The surface that the nanobody covered on its target, a domain of the microcompartment shell protein EutL from Clostridium perfringens, ran from a helix across a neighbouring strand to a proline-rich loop. Its centre was largely hydrophobic, with several acidic side chains along the edge.

The target sequence was: GFVSANEDDSICYYAQCVSRTGSYLSKTAGIREGEALAYLVAPPLEAMYALDAALKAADVEMCEFFAPPTETNFAGALLTGSQSACKAACDAFAEAVQSVASNPLGF

The starting nanobody sequence was: QVQLQESGGGLVQPGGSLRLSCAASGFTGSTSYESWVRQAPGEGREWVSSIRVSGGTTYYADSVKGRFTIARDNVKNTLYLLMDSLKSDDTAVYYCARLSRTRRGRWRFYWGQGTQVTVSS

Here is the predicted structure of the unmutated complex.
Amino acid sequence: GFVSANEDDSICYYAQCVSRTGSYLSKTAGIREGEALAYLVAPPLEAMYALDAALKAADVEMCEFFAPPTETNFAGALLTGSQSACKAACDAFAEAVQSVASNPLGF
Amino acid sequence: QVQLQESGGGLVQPGGSLRLSCAASGFTGSTSYESWVRQAPGEGREWVSSIRVSGGTTYYADSVKGRFTIARDNVKNTLYLLMDSLKSDDTAVYYCARLSRTRRGRWRFYWGQGTQVTVSS
């Protein structure tokens, strides 16, 4: 589920490594059923910073990028690669969101 | 060498208008998504607006909706932010950013150096 990155829960993110995708996610991402996926979501600014960190940290490819819908104010991506690469991407994403949340003036 | 270069900032009175430009050069891969982000004095960065290059769908922060317009000139490879009805709290350095493929086909975010907008009353 979504995780809070700061004390007042004003910045929340989602970083799920799906080690073996089923039929719905695999079709949505344009990959084969059973392949791995990193499902990443954060508010628009944090997502831009954290997706860049994830893409640099692991050998993953972007399947889909979501721009924020006006009502939810979230952005994100579906990334694919090996299971270990997707896990590394999720970890890098989560760390980057937390870093921006803890030091917003330094970003 | 890839580069994003903002221009068009300046000093304007409240209620005025400005057009910011972000010229891109040296990019060899496709671009998926472009954004404007701003940073007011003593504050963290704030997302302002984005455009999806395919289809041209636009997105705006509530604070600028109805006053700002994001647009892209695909021929000139230039992103614009048309800013109307400017208010003092729009004073900030405005940065452009883009999501583009590298020469090796990897997706990366790139950031410009920023242009200063000052709305003074």

All structures and changes in binding described here were computed, and none was measured. Each mutant was made from, and compared with, the best design so far, termed the baseline.

The first mutant carried lysine in place of Tyr33, a CDR1 residue that lay against the target's Met48, Phe65 and Ala67. With lysine present, the target was predicted to be engaged far worse than by the baseline. No reliable binding geometry emerged, possibly because a flexible, charged side chain suited this nonpolar patch poorly.

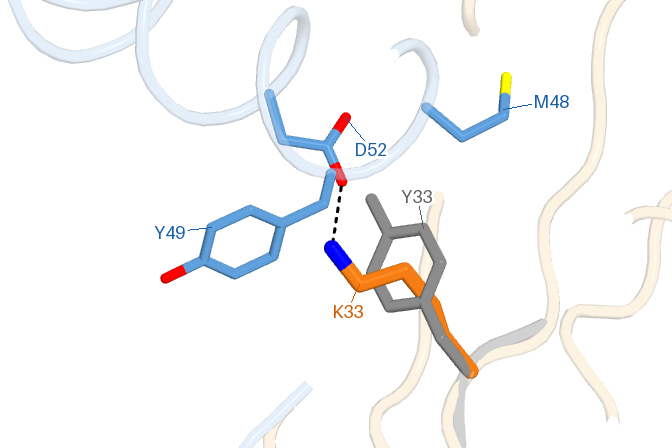
Lysine (orange) in place of Tyr33 (gray) is shown with target Met48, Tyr49 and Asp52 (blue), the old binder being superimposed on the new pose. In every panel, a dashed line is a polar contact in that particular model; the description keeps to bonds found in a majority of the models.

Phenylalanine in place of Tyr33 removed only the hydroxyl from the same ring. The computed effect on binding was neutral, and tyrosine was kept. The new ring touched target Phe65, Ala67 and Pro68, suggesting that the aromatic surface mattered more than the hydroxyl.

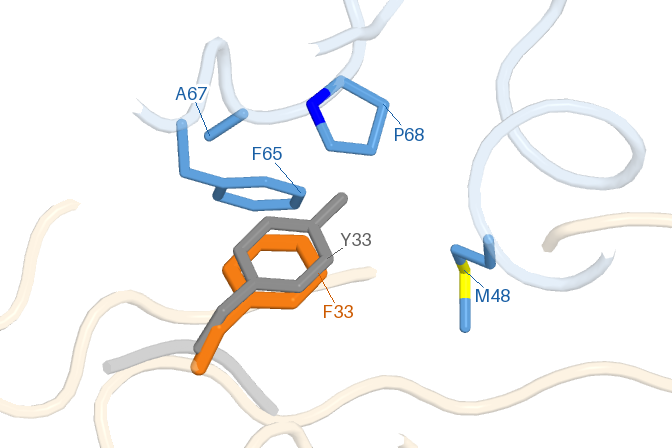
Phenylalanine in place of Tyr33 is shown with target Met48, Phe65, Ala67 and Pro68.

Isoleucine was next put in place of Ser32, a CDR1 residue without a stable target contact. The replacement was estimated to boost binding, and this mutant became the baseline. Ile32 packed against target Phe65, probably extending the hydrophobic interface enough to outweigh a lost hydrogen bond between binder Arg108 and the backbone of target Leu55.

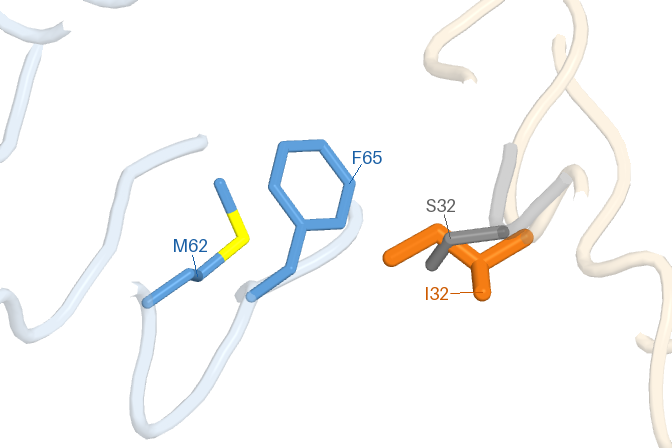
Isoleucine in place of Ser32 is shown with target Met62 and Phe65.

A CDR3 mutant combined lysine in place of Arg101, methionine in place of Trp107 and tyrosine in place of Phe109. On the target, the arginine had paired with Glu61, the tryptophan had covered Leu55 and Met62, and the phenylalanine had contacted Met48, Leu51, Asp52 and Phe65. Predicted affinity was greatly diminished, and the mutant was dropped. The complex could not be modelled with confidence. Disrupted hydrophobic packing was a plausible cause, although no single replacement could be blamed.

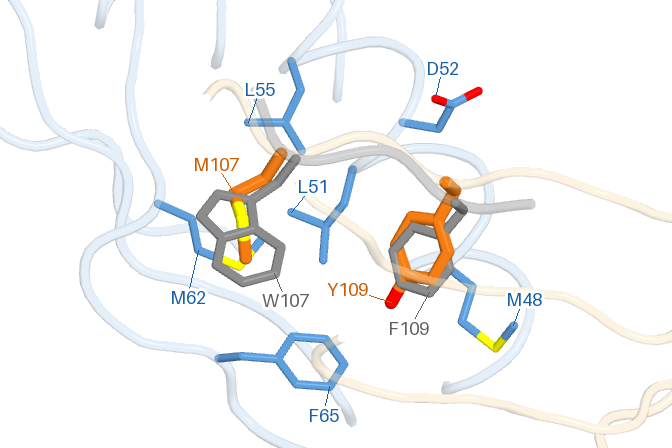
Tyrosine in place of Phe109 and methionine in place of Trp107 are shown with target Met48, Leu51, Asp52, Leu55, Met62 and Phe65.

In CDR2, aspartate was introduced in place of Arg52, which had hydrogen-bonded to the backbone of target Phe65 and rested on Ala67. Modelled binding deteriorated, so arginine stayed. The aspartate made no lasting contact, and its negative charge may have been unfavourable near target Glu64.

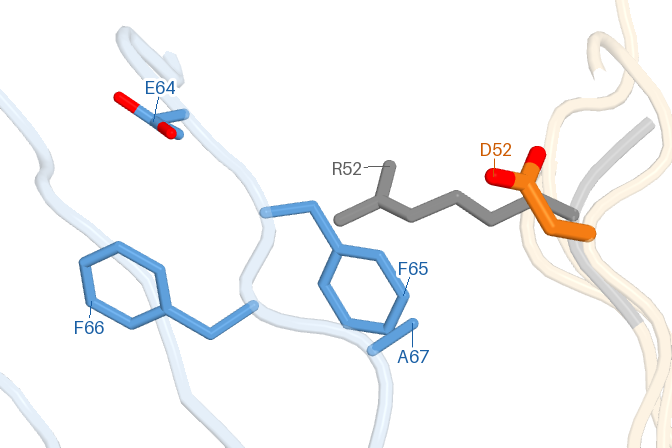
Aspartate in place of Arg52 is shown with target Glu64, Phe65, Phe66 and Ala67.

Tryptophan in place of Phe109 enlarged the ring that sat among target Met48, Leu51, Asp52 and Phe65. The prediction was a large loss of binding, and the baseline stood. The indole gained a hydrogen bond to the backbone of target Met48 but no longer reached Leu51, suggesting that it was too bulky to settle as phenylalanine had.

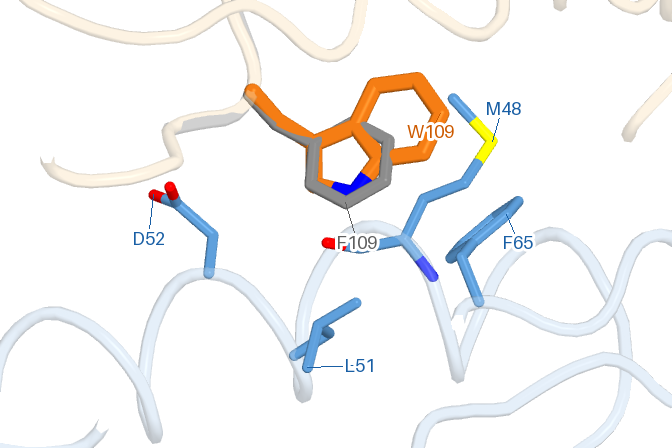
Tryptophan in place of Phe109 is shown with target Met48, Leu51, Asp52 and Phe65.

Another mutant had glycine in place of Tyr33, aspartate in place of Arg52 and arginine in place of Ser54. In the baseline, the tyrosine touched target Phe65, Ala67 and Pro68, Arg52 touched the first two of these, and the serine had no steady partner. The target was predicted to be engaged less well, and the combination was discarded. Binder Arg54 formed a salt bridge with target Glu64 and a hydrogen bond to the Phe65 backbone, whereas the glycine and aspartate only grazed the surface. The new polar contacts apparently did not offset the combined losses.

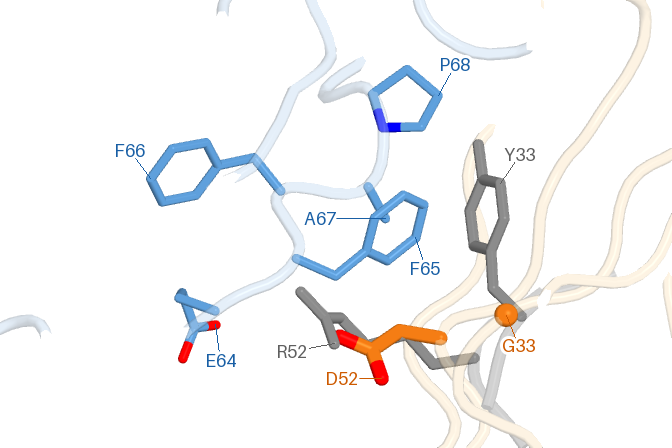
Glycine in place of Tyr33 and aspartate in place of Arg52 are shown with target residues Glu64 to Pro68.

Tyrosine in place of Trp107 altered the CDR3 ring lying over target Leu55 and Met62. The computed effect was a large reduction in binding, and tryptophan was retained. The tyrosine touched only Met62, while binder Tyr33 lost contact with target Ala67 and Pro68. The broader, less polar indole may have helped to seat the nanobody as a whole.

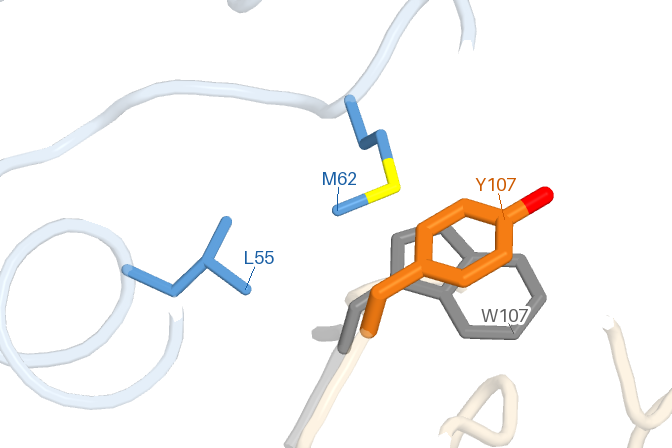
Tyrosine in place of Trp107 is shown with target Leu55 and Met62.

Leucine in place of Ile32 changed the branching of a side chain that met target Phe65. Binding was estimated to be essentially unchanged, and isoleucine remained. Leucine made the same contact, implying that either aliphatic shape could serve.

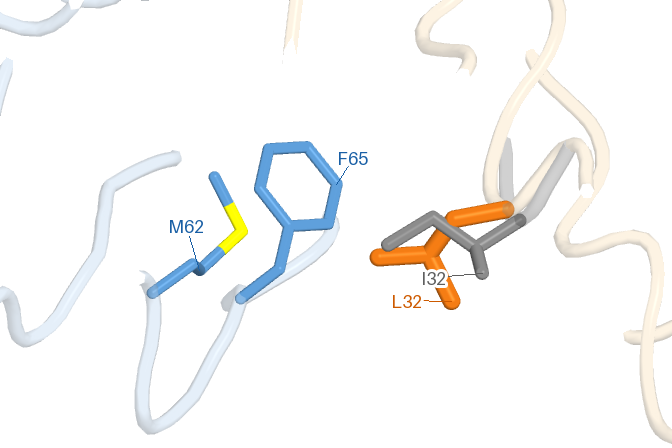
Leucine in place of Ile32 is shown with target Met62 and Phe65.

Isoleucine was then tried in place of Tyr59, a CDR2 residue resting on target Ala67 and Pro68. Predicted affinity was retained, without a change of baseline. The isoleucine kept the Pro68 contact and binder Thr57 reached target Pro69, so a smaller nonpolar group seemed sufficient beside this loop.

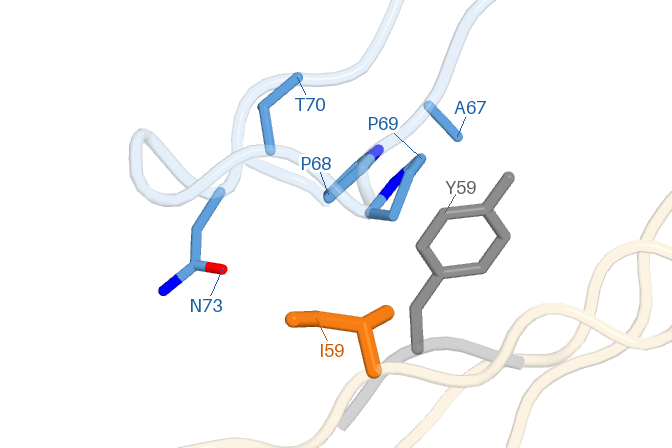
Isoleucine in place of Tyr59 is shown with target Ala67, Pro68, Pro69, Thr70 and Asn73.

Leucine in place of Arg52 put an uncharged group where arginine had contacted target Ala67 and the Phe65 backbone. Modelled binding remained comparable, and the replacement was not adopted. Leucine packed on Ala67 without the hydrogen bond, suggesting that aspartate had suffered more from its charge or short reach than from losing that bond.

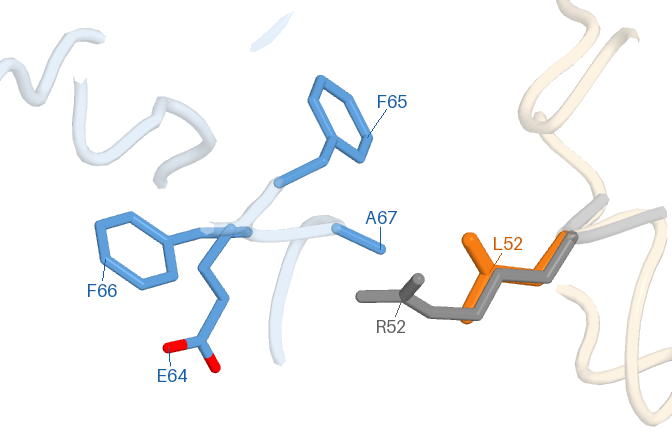
Leucine in place of Arg52 is shown with target Glu64, Phe65, Phe66 and Ala67.

Lysine was put in place of Arg106, a CDR3 residue that had paired with target Asp59 in the starting design but had no persistent contact in the baseline. The prediction was a slight gain in binding, and this mutant became the baseline. Lys106 formed salt bridges with target Asp59 and Glu61, and binder Arg108 regained its hydrogen bond to target Leu55. The compact ammonium group may have fitted between the carboxylates more readily.

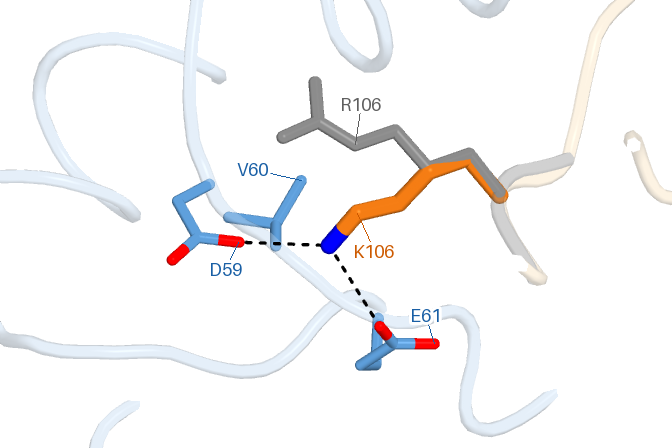
Lysine in place of Arg106 is shown with target Asp59, Val60 and Glu61.

Methionine in place of Arg52 again changed the residue contacting target Ala67 and the Phe65 backbone. The target was predicted to be engaged about as well as by the baseline, which was kept. Methionine lay against both residues, and this packing probably stood in for the hydrogen bond.

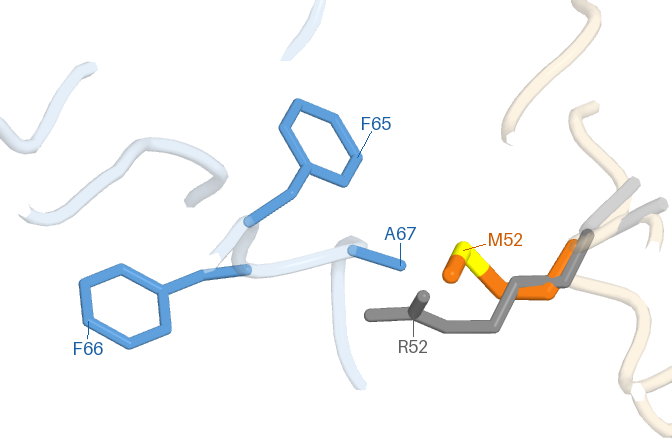
Methionine in place of Arg52 is shown with target Phe65, Phe66 and Ala67.

In CDR1, methionine was introduced in place of Glu34, which had no regular contact with the target. The expected effect on binding was neutral, and glutamate stayed. Methionine likewise found no partner, consistent with a position outside the interface.

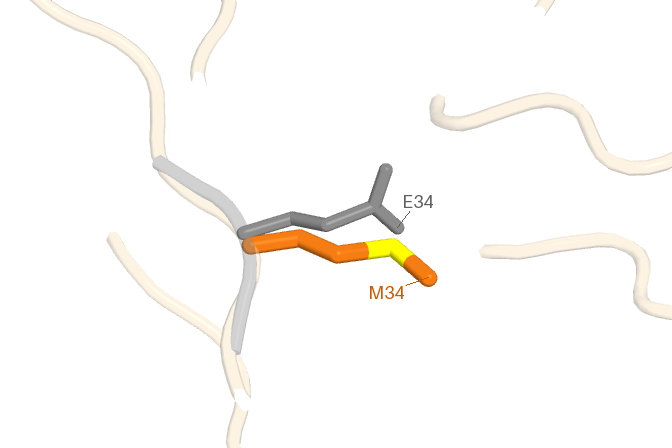
Methionine in place of Glu34 is shown, with no target residue near enough to be drawn.

A CDR2 mutant combined aspartate in place of Arg52, arginine in place of Ser54 and aspartate in place of Gly55. Of the old residues, only Arg52 had steadily touched the target, at Phe65 and Ala67. The combination was estimated to boost binding slightly and became the baseline. Binder Asp52 packed on target Ala67, Arg54 paired with target Glu64 and hydrogen-bonded to the Phe65 backbone, and Asp55 remained free. Arg54 appeared to assume the old arginine's role, although its contribution was not isolated. Binder Trp107 also lost contact with target Leu55, so that loss alone was unlikely to explain the earlier result with Tyr107.

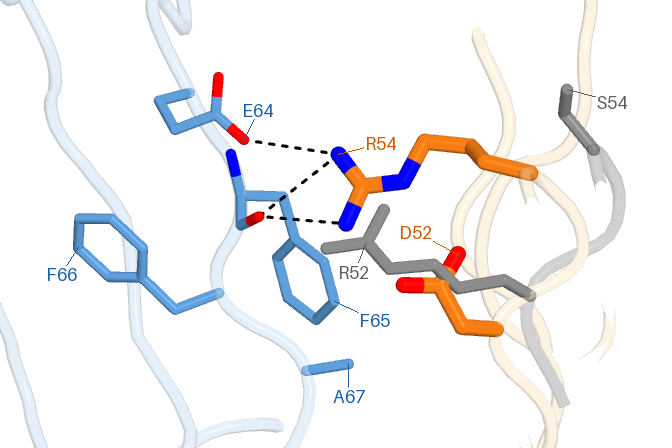
Aspartate in place of Arg52 and arginine in place of Ser54 are shown with target Glu64, Phe65, Phe66 and Ala67.

Tyrosine in place of Phe109 was then examined alone. The phenylalanine had packed against target Met48, Leu51 and Asp52, with its backbone hydrogen-bonded to that aspartate. Predicted affinity was diminished, and phenylalanine was kept. Tyrosine preserved all these contacts, which therefore did not explain the result, though burying a hydroxyl may have carried a cost.

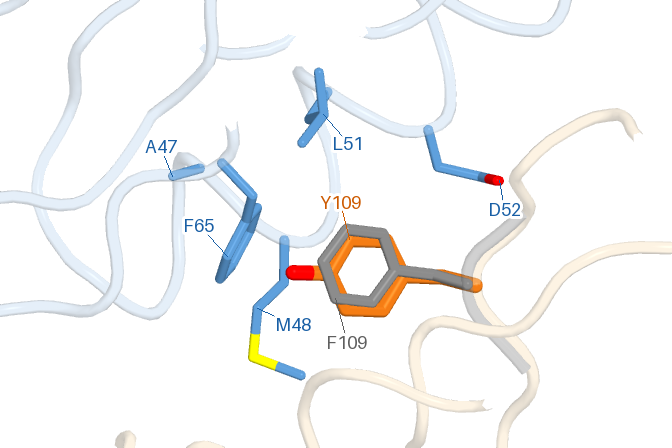
Tyrosine in place of Phe109 is shown with target Ala47, Met48, Leu51, Asp52 and Phe65.

The best design overall carried Ile32, Asp52, Arg54, Asp55 and Lys106, and was predicted to bind far better than the starting nanobody.

Its sequence was: QVQLQESGGGLVQPGGSLRLSCAASGFTGSTIYESWVRQAPGEGREWVSSIDVRDGTTYYADSVKGRFTIARDNVKNTLYLLMDSLKSDDTAVYYCARLSRTRRGKWRFYWGQGTQVTVSS

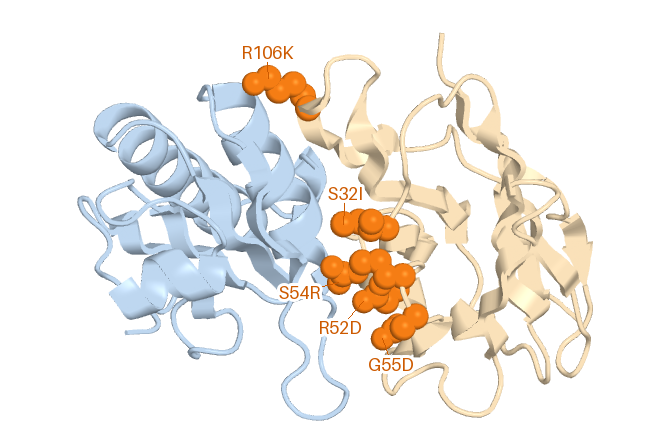
The final complex is shown with the target in pale blue, the binder in pale orange and the side chains that differ from the start as orange spheres.

Taken together, the predictions favoured a binder with a closely fitted hydrophobic centre: Phe109 against target Met48 and Leu51, Trp107 on target Met62, and tyrosine or phenylalanine at position 33 with isoleucine or leucine at 32 beside target Phe65. Framework residues Val37, Arg45, Trp47 and Trp111 covered the area around target Leu45 and Met48 but were never varied. At the acidic edge, small predicted gains accompanied lysine at binder position 106, facing target Asp59 and Glu61, and a CDR2 combination that brought Arg54 to target Glu64. Binder position 52 tolerated leucine or methionine, and position 59 tolerated isoleucine. The predictions disfavoured tryptophan or tyrosine at 109, tyrosine at 107, designs lacking the ring at 33, and aspartate introduced alone at 52.